Nanobody mutations against a Zn-ribbon motif protein

The target is a Zn-ribbon motif protein, or possibly one domain of it. The site consists mostly of loops, one of them bearing cysteines, together with a few strand residues, several of them basic. All structures and binding outcomes described here come from computation, and none has been measured.

Target sequence: MAKPNKKGPSRTVDVFCAKCKAQLFKYRKGGKGALIKCFKERIVEDNTKIPCTCPECGQIFARDTLVRGAPAFKMVGGKVTFK

Starting nanobody sequence: EVQLVESGGGLVQPGGSLRLSCAASGRTSSIIYMAWYRQAPGKGRELVAGIDTSGRALYADSVKGRFTISRDNAKNTLYLQMNSLRPEDTAVYYCVAWAESPYGSRSGYLEIVDYWGQGTLVTVSS

This is the structural model for those sequences.
Amino acid sequence: MAKPNKKGPSRTVDVFCAKCKAQLFKYRKGGKGALIKCFKERIVEDNTKIPCTCPECGQIFARDTLVRGAPAFKMVGGKVTFK
Amino acid sequence: EVQLVESGGGLVQPGGSLRLSCAASGRTSSIIYMAWYRQAPGKGRELVAGIDTSGRALYADSVKGRFTISRDNAKNTLYLQMNSLRPEDTAVYYCVAWAESPYGSRSGYLEIVDYWGQGTLVTVSS
């Protein structure tokens, strides 16, 4: 059973590869801005097989990183869309 | 800048093996991912296999169990071992590298540039 969101209101967005339109993951987005970084704890329904890589076309869309010590994806510009 | 040169293509009978190589030169420390793509006559390019800097690999379903991607970081060389080759594997095979841009980030995003080799032809025919 998944834990409730502890960090206040969020919306879940579907994140897609901009090149081939494959759904990459769902993300609990906490604000209205662009997805410059995605915290791994907020990723829901991860469809990737290798981190940061589109499982259908192989497009690299992010790099593993730490943001203030928390595991995250640093997103590559223009490689994903969300809705 | 990164330059990629593929080698190892050729004519082989069905069931045979080939090993492709891709030598990377230039700003190779900026490379974060590498892959092999292929393009058969009259078709688009498709992913064959990819590998990250830690050695984690991804394969297209059509080549799983027959092809192995590997990388020698000391030599900056990418390999594709192709076994049990079939006529449908006939294609030009391209080495691809994704590297961090030398000009830096513009809006907080990673800036990545992809580099492509000229390709090496693999023909599988009896």

In the starting model, the binder's CDR1 and CDR2 lie against target Lys49, Ile50, Pro51 and Ile60, while its CDR3 covers target Ile36, Ile60, Arg63 and Lys74 through Gly77. Each trial mutates the incumbent, meaning the best binder design so far, and is compared with it.

What does leucine in place of Tyr33 do in CDR1? It is predicted to be tolerated, without displacing the incumbent. Leucine keeps the ring's contact with target Ile60 and adds Ile50. Packing grows elsewhere, but binder Arg56 loses its salt bridge to target Asp64, so gains and losses may cancel.

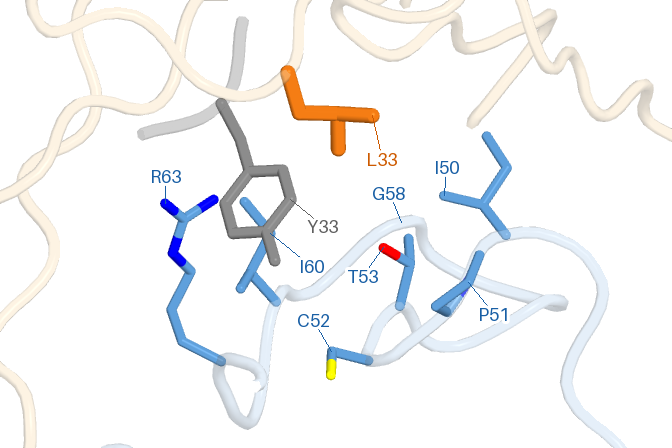
Leucine (orange) in place of Tyr33 (gray), with target residues including Ile50 and Ile60 in blue. Throughout, dashed lines are the polar contacts of just the one model drawn; the description keeps to bonds found in a majority of the models.

How does CDR3 fare with aspartate in place of both Glu100 and Tyr109? The pair is predicted to be damaging. Glu100 forms a salt bridge with target Arg63, and Tyr109 rests on target Ile36, Met75, Val76 and Gly77. The variant cannot be placed reliably, but a short, charged side chain seems ill suited to that largely nonpolar patch.

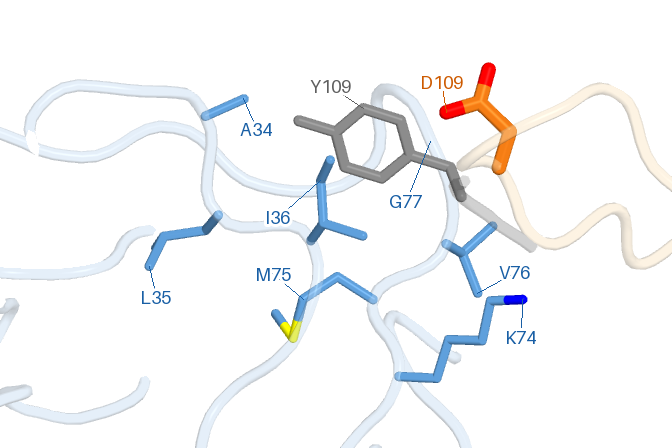
Aspartate in place of Tyr109, near target Ile36, Met75 and Val76.

What follows from tyrosine in place of Asp52 and aspartate in place of Leu110? The prediction is a damaging change, with no dependable model of the complex. Asp52 in CDR2 only grazes target Ile50. Leu110 in CDR3 lies against target Arg63, Lys74 and Val76, and its backbone hydrogen-bonds to those of Met75 and Gly77. Burying a carboxylate there may be costly despite the basic neighbours, though the tyrosine could also contribute.

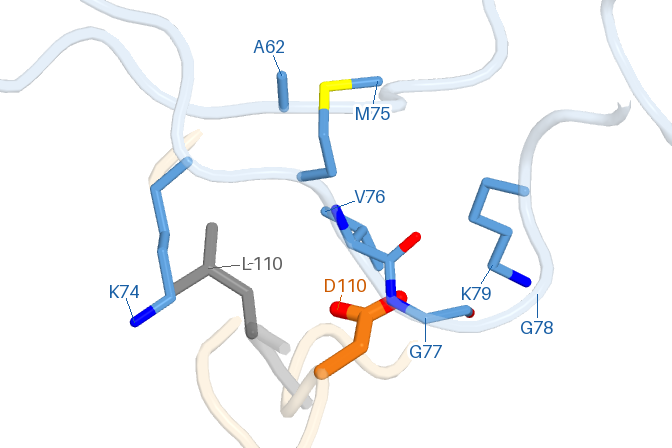
Aspartate in place of Leu110, overlaid on the incumbent's pose near target Lys74 through Gly77.

What about glutamine in place of Trp98 with phenylalanine in place of Tyr109? These CDR3 mutations are predicted to be damaging together. One removes a large ring from target Ile60, and the other takes the hydroxyl off the ring beside target Ile36 and Met75. The new arrangement is uncertain, so contacts cannot apportion the loss.

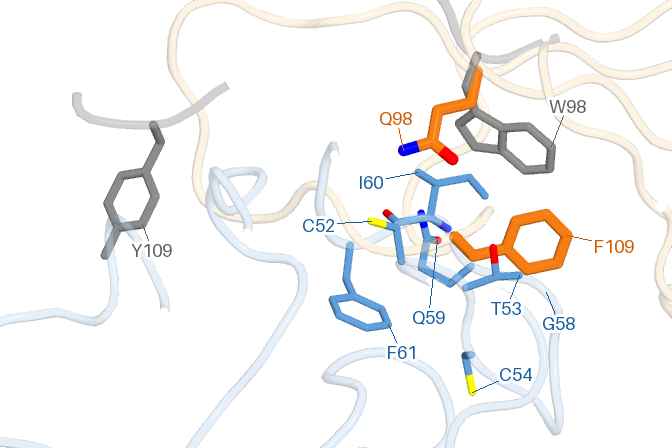
Phenylalanine in place of Tyr109 and glutamine in place of Trp98, overlaid on the incumbent's pose near target Gly58, Gln59 and Ile60.

How do valine in place of Tyr109 and arginine in place of Ile112 compare with the incumbent? They are computed to be damaging, and no trustworthy pose emerges. Valine probably covers less of the tyrosine's patch, while arginine brings charge to a CDR3 position that meets nonpolar target Val76.

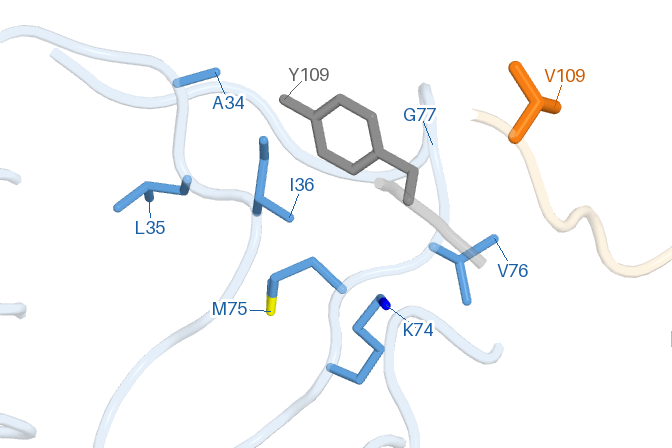
Valine in place of Tyr109, overlaid on the incumbent's pose near target Ile36, Met75 and Val76.

What happens with glutamine in place of Trp98 and aspartate in place of Glu100? This combination is predicted to be advantageous and becomes the incumbent. Where tryptophan simply leans on target Ile60, glutamine also hydrogen-bonds to target Gln59 and the backbone of Gly58 and Ile60. Aspartate keeps the salt bridge to target Arg63, and binder Ile32 and Tyr33 gain packing, although binder Arg56 loses its bridge to target Asp64.

An amide that satisfies the loop's polar groups is a plausible reason, but neither mutation is tested alone. Each also appears in an unfavorable pair above, which casts suspicion on the accompanying changes at binder Tyr109.

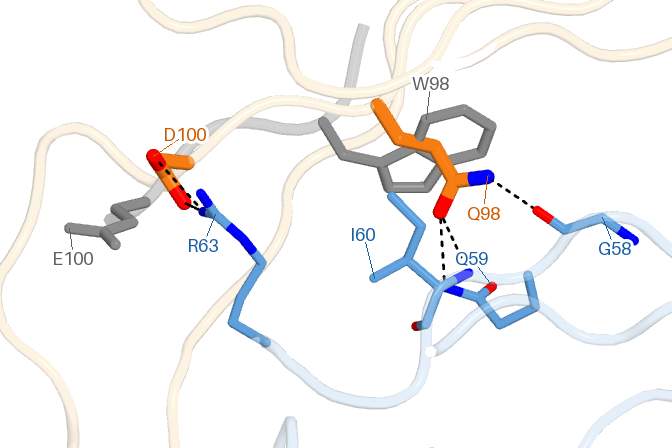
Glutamine in place of Trp98 and aspartate in place of Glu100, with target Gly58, Gln59, Ile60 and Arg63.

What is the effect of tyrosine in place of Leu58 in CDR2? It is predicted to be severely damaging. Leucine makes an aliphatic contact with target Ile50, and the variant has no reliable pose. A larger, rigid ring with a polar tip may not fit this spot.

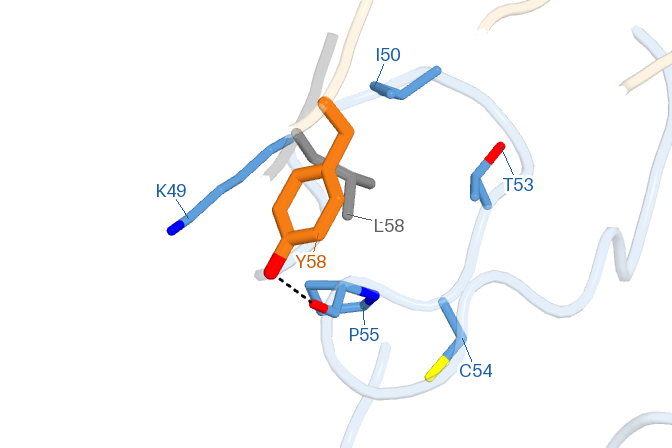
Tyrosine in place of Leu58, near target Lys49, Ile50 and Pro55.

What comes of valine in place of Ala57 and alanine in place of Leu110? The prediction is strongly advantageous, and both mutations are carried forward. Position 57 in CDR2 still only brushes target Ile50. Ala110 retains the contacts with target Arg63, Lys74 and Val76 and the backbone bond to Met75, though not that to Gly77. Binder Ile112 now reaches target Ile60 and Arg63, and binder Tyr33 reaches target Ile50. A smaller residue at 110 may let CDR3 settle closer, but the valine's share cannot be separated.

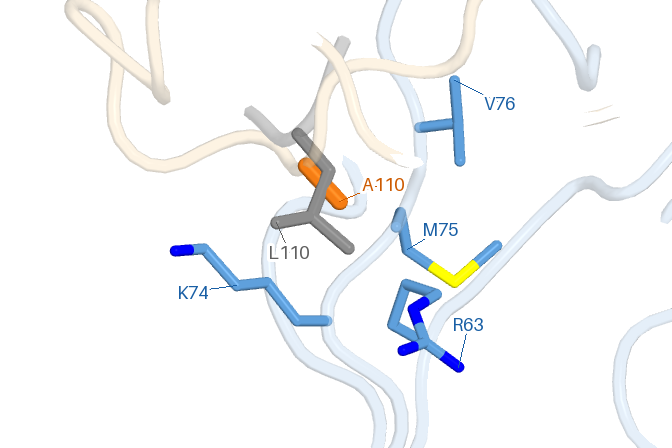
Alanine in place of Leu110, with target Arg63, Lys74, Met75 and Val76.

How does the design respond to asparagine in place of Gln98 and lysine in place of Asp100? The pair is predicted to be very damaging, leaving the complex poorly defined. The shorter amide may fall short of target Gly58, Gln59 and Ile60, and lysine replaces the salt bridge to target Arg63 with likely repulsion.

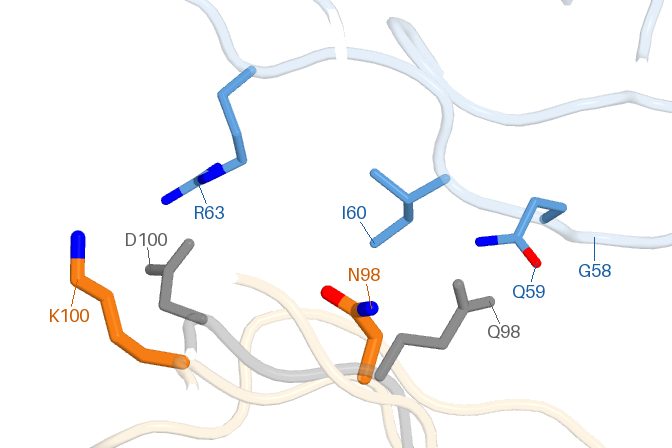
Asparagine in place of Gln98 and lysine in place of Asp100, overlaid on the incumbent's pose near target Gln59, Ile60 and Arg63.

What does aspartate in place of Gln98 do alone? A heavily damaging effect is predicted, with no credible pose. Aspartate is shorter than glutamine and its carboxylate cannot donate hydrogen bonds, so it probably cannot reproduce the bonds to target Gly58, Gln59 and Ile60.

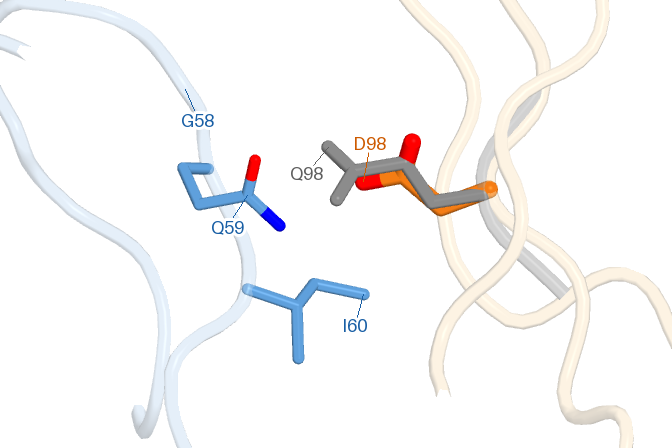
Aspartate in place of Gln98, overlaid on the incumbent's pose near target Gly58, Gln59 and Ile60.

What about histidine in place of Tyr33 with methionine in place of Arg56? Together they are predicted to be tolerated, and the incumbent stays. Histidine keeps target Thr53 and Ile60 but gives up Ile50 and Gly58. Methionine lies on target Pro51 as arginine does, suggesting that this contact needs no charge.

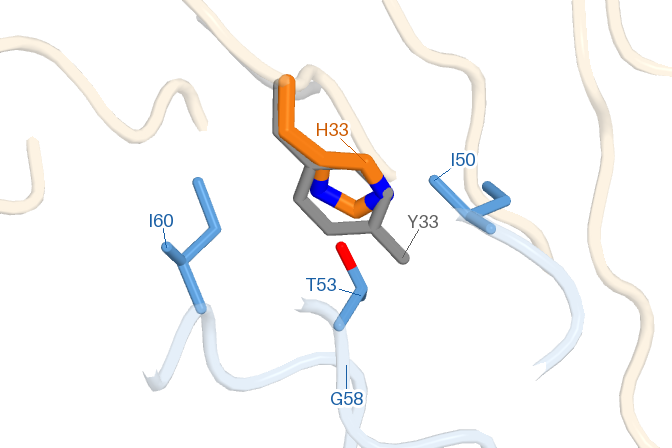
Histidine in place of Tyr33, with target Ile50, Thr53, Gly58 and Ile60.

And if histidine in place of Tyr33 comes with tryptophan in place of Gln98? This trial is predicted to be damaging. Histidine hydrogen-bonds to target Thr53, but tryptophan keeps only the packing on target Ile60 and forfeits glutamine's hydrogen bonds. Binder Ile32, Tyr37 and Ile112 also lose packing. Since histidine is accommodated in the previous trial, tryptophan is the likelier cause.

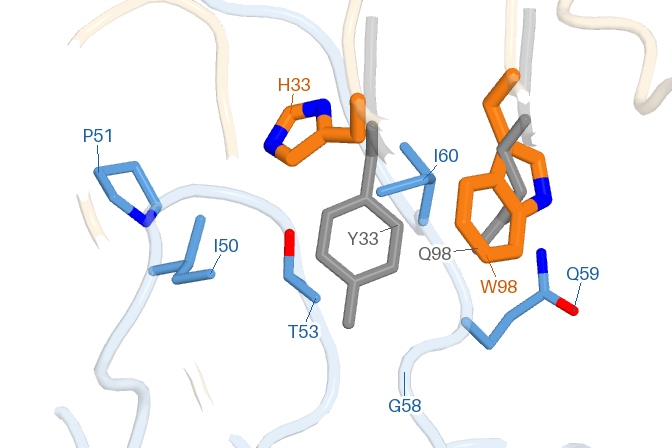
Histidine in place of Tyr33 and tryptophan in place of Gln98, near target Thr53, Gly58, Gln59 and Ile60.

What does leucine in place of Tyr33 do in the present incumbent? Here it is predicted to be advantageous, and it is kept. Leucine touches only target Ile50, whereas tyrosine also meets Thr53, Gly58 and Ile60, so the contacts do not explain the gain. The same mutation is neutral in the starting design, showing that its effect depends on the rest of the binder.

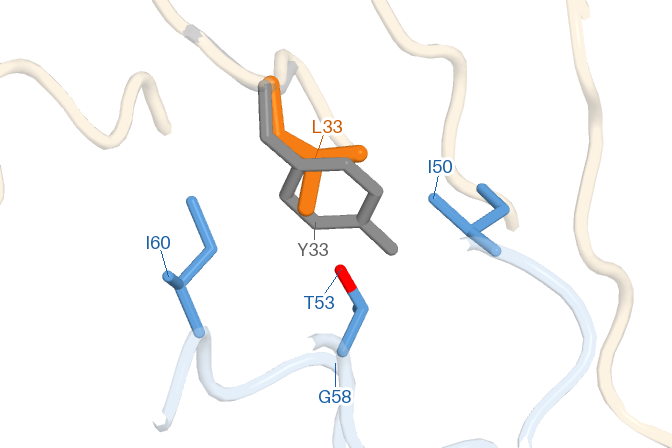
Leucine in place of Tyr33, with target Ile50, Thr53, Gly58 and Ile60.

How does phenylalanine in place of Leu33 compare? The ring is predicted to be tolerated, and the incumbent retains leucine. Phenylalanine trades target Ile50 for Thr53, Gly58 and Ile60, while binder Arg56 takes over from binder Leu58 against target Ile50. The two ways of packing appear roughly equivalent.

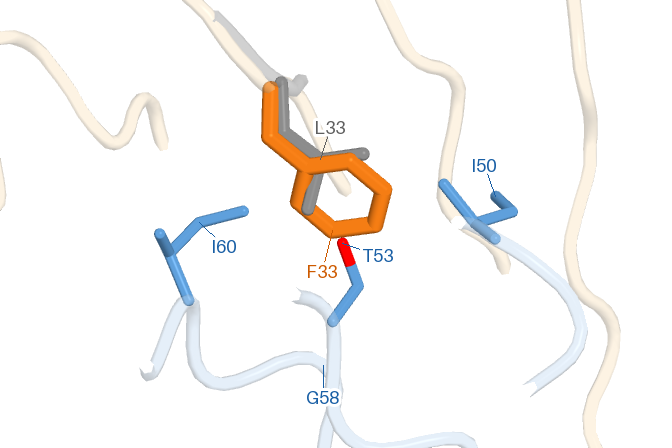
Phenylalanine in place of Leu33, with target Ile50, Thr53, Gly58 and Ile60.

What results from asparagine in place of Arg56 and tryptophan in place of Gln98? The computed effect is damaging. Asparagine keeps target Pro51 and adds Ile50, while tryptophan rests against target Gln59 and Ile60 without hydrogen bonds. Bulk again seems a poor substitute for glutamine's polar contacts.

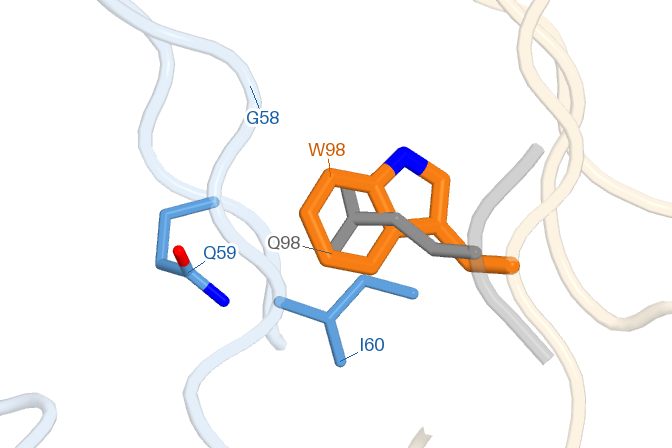
Tryptophan in place of Gln98, with target Gly58, Gln59 and Ile60.

Where do threonine in place of Val57 and arginine in place of Gln98 lead? They are predicted to be damaging. Threonine stays at the margin, skimming target Lys49 and Ile50. Arginine can donate hydrogen bonds, yet here it only lies against target Ile60, so geometry probably matters as well as polarity. Binder Leu58 also loses target Pro55, and binder Ile112 loses target Val76.

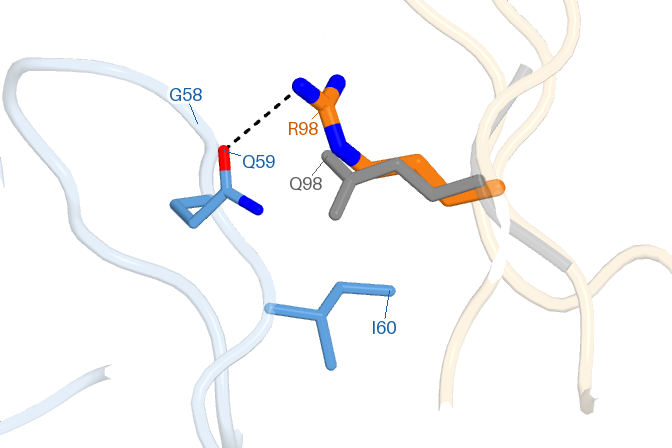
Arginine in place of Gln98, with target Gly58, Gln59 and Ile60.

What if CDR3 carries tryptophan in place of both Gly108 and Ile112? The result is predicted to be highly damaging, with no settled pose. Gly108 passes lightly by target Ile36, Lys37 and Lys74, and Ile112 nestles among target Ile60, Arg63 and Val76. Either ring could crowd the interface, and losing glycine may restrict the loop's shape.

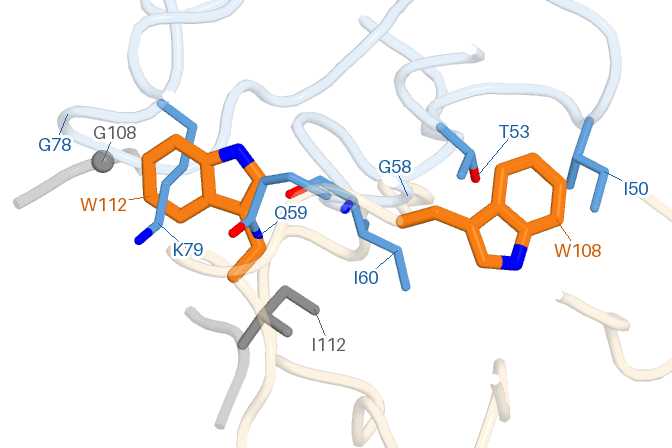
Tryptophan in place of Gly108 and Ile112, overlaid on the incumbent's pose with target Ile50, Ile60, Gly78 and Lys79.

How does tryptophan in place of Ala110 fare? It is predicted to be severely damaging, and its placement is unresolved. Alanine sits against target Arg63, Lys74 and Val76, where a bulky indole would plausibly push the chains apart and break the backbone bond to target Met75.

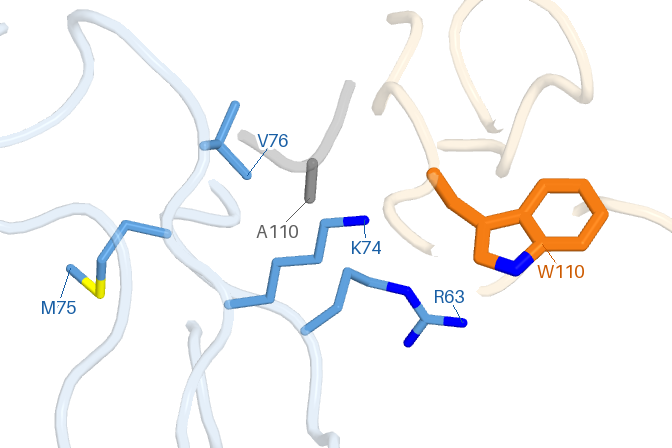
Tryptophan in place of Ala110, overlaid on the incumbent's pose near target Arg63, Lys74, Met75 and Val76.

What is the effect of tyrosine in place of Ile112? This single mutation is predicted to be strongly damaging. No reliable complex shows the new contacts, but the space among target Ile60, Arg63 and Val76 seems to suit a compact aliphatic group better than a long ring.

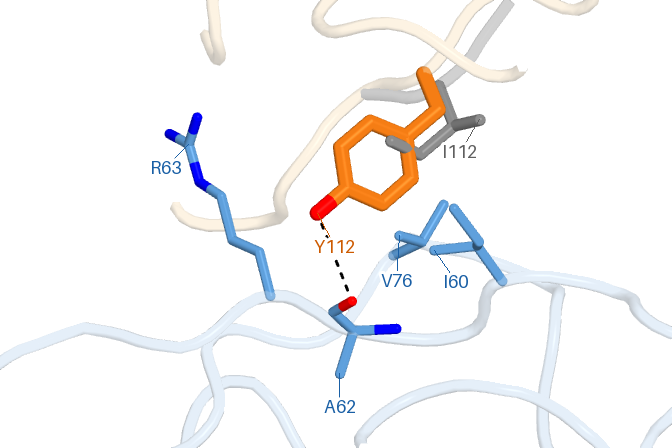
Tyrosine in place of Ile112, with target Ile60, Ala62, Arg63 and Val76.

The best design overall has leucine in place of Tyr33, valine in place of Ala57, glutamine in place of Trp98, aspartate in place of Glu100 and alanine in place of Leu110. It is predicted to be far better than the start, and its interface is modelled with confidence.

Final nanobody sequence: EVQLVESGGGLVQPGGSLRLSCAASGRTSSIILMAWYRQAPGKGRELVAGIDTSGRVLYADSVKGRFTISRDNAKNTLYLQMNSLRPEDTAVYYCVAQADSPYGSRSGYAEIVDYWGQGTLVTVSS

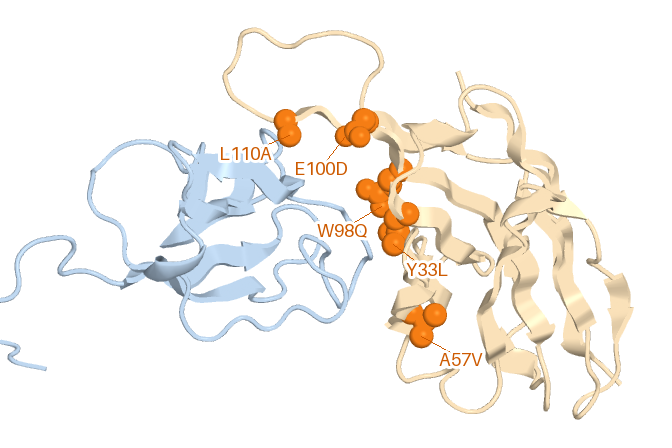
The whole final complex, with the target pale blue, the binder pale orange and the side chains that differ from the start as orange spheres.

Against this target, the predictions favor a CDR3 that combines well-placed polar groups with close packing. They favor glutamine at binder position 98 for hydrogen bonds to target Gly58 through Ile60, and an acidic residue at 100 facing target Arg63. They also favor tyrosine at 109 over target Ile36 and Met75 through Gly77, a small residue at 110 where the backbones pair, and isoleucine at 112 among target Ile60, Arg63 and Val76.

Outside CDR3, they favor leucines at binder positions 33 and 58 against target Ile50, with framework Tyr37 bonding to the backbone of target Cys57. Binder positions 33 and 56 appear to allow some variety. The changes they disfavor are aromatic rings at 58, 110 or 112 and replacement of Gln98, along with, on the evidence of paired mutations only, lysine at 100, charge at 110 or 112, and loss of Tyr109.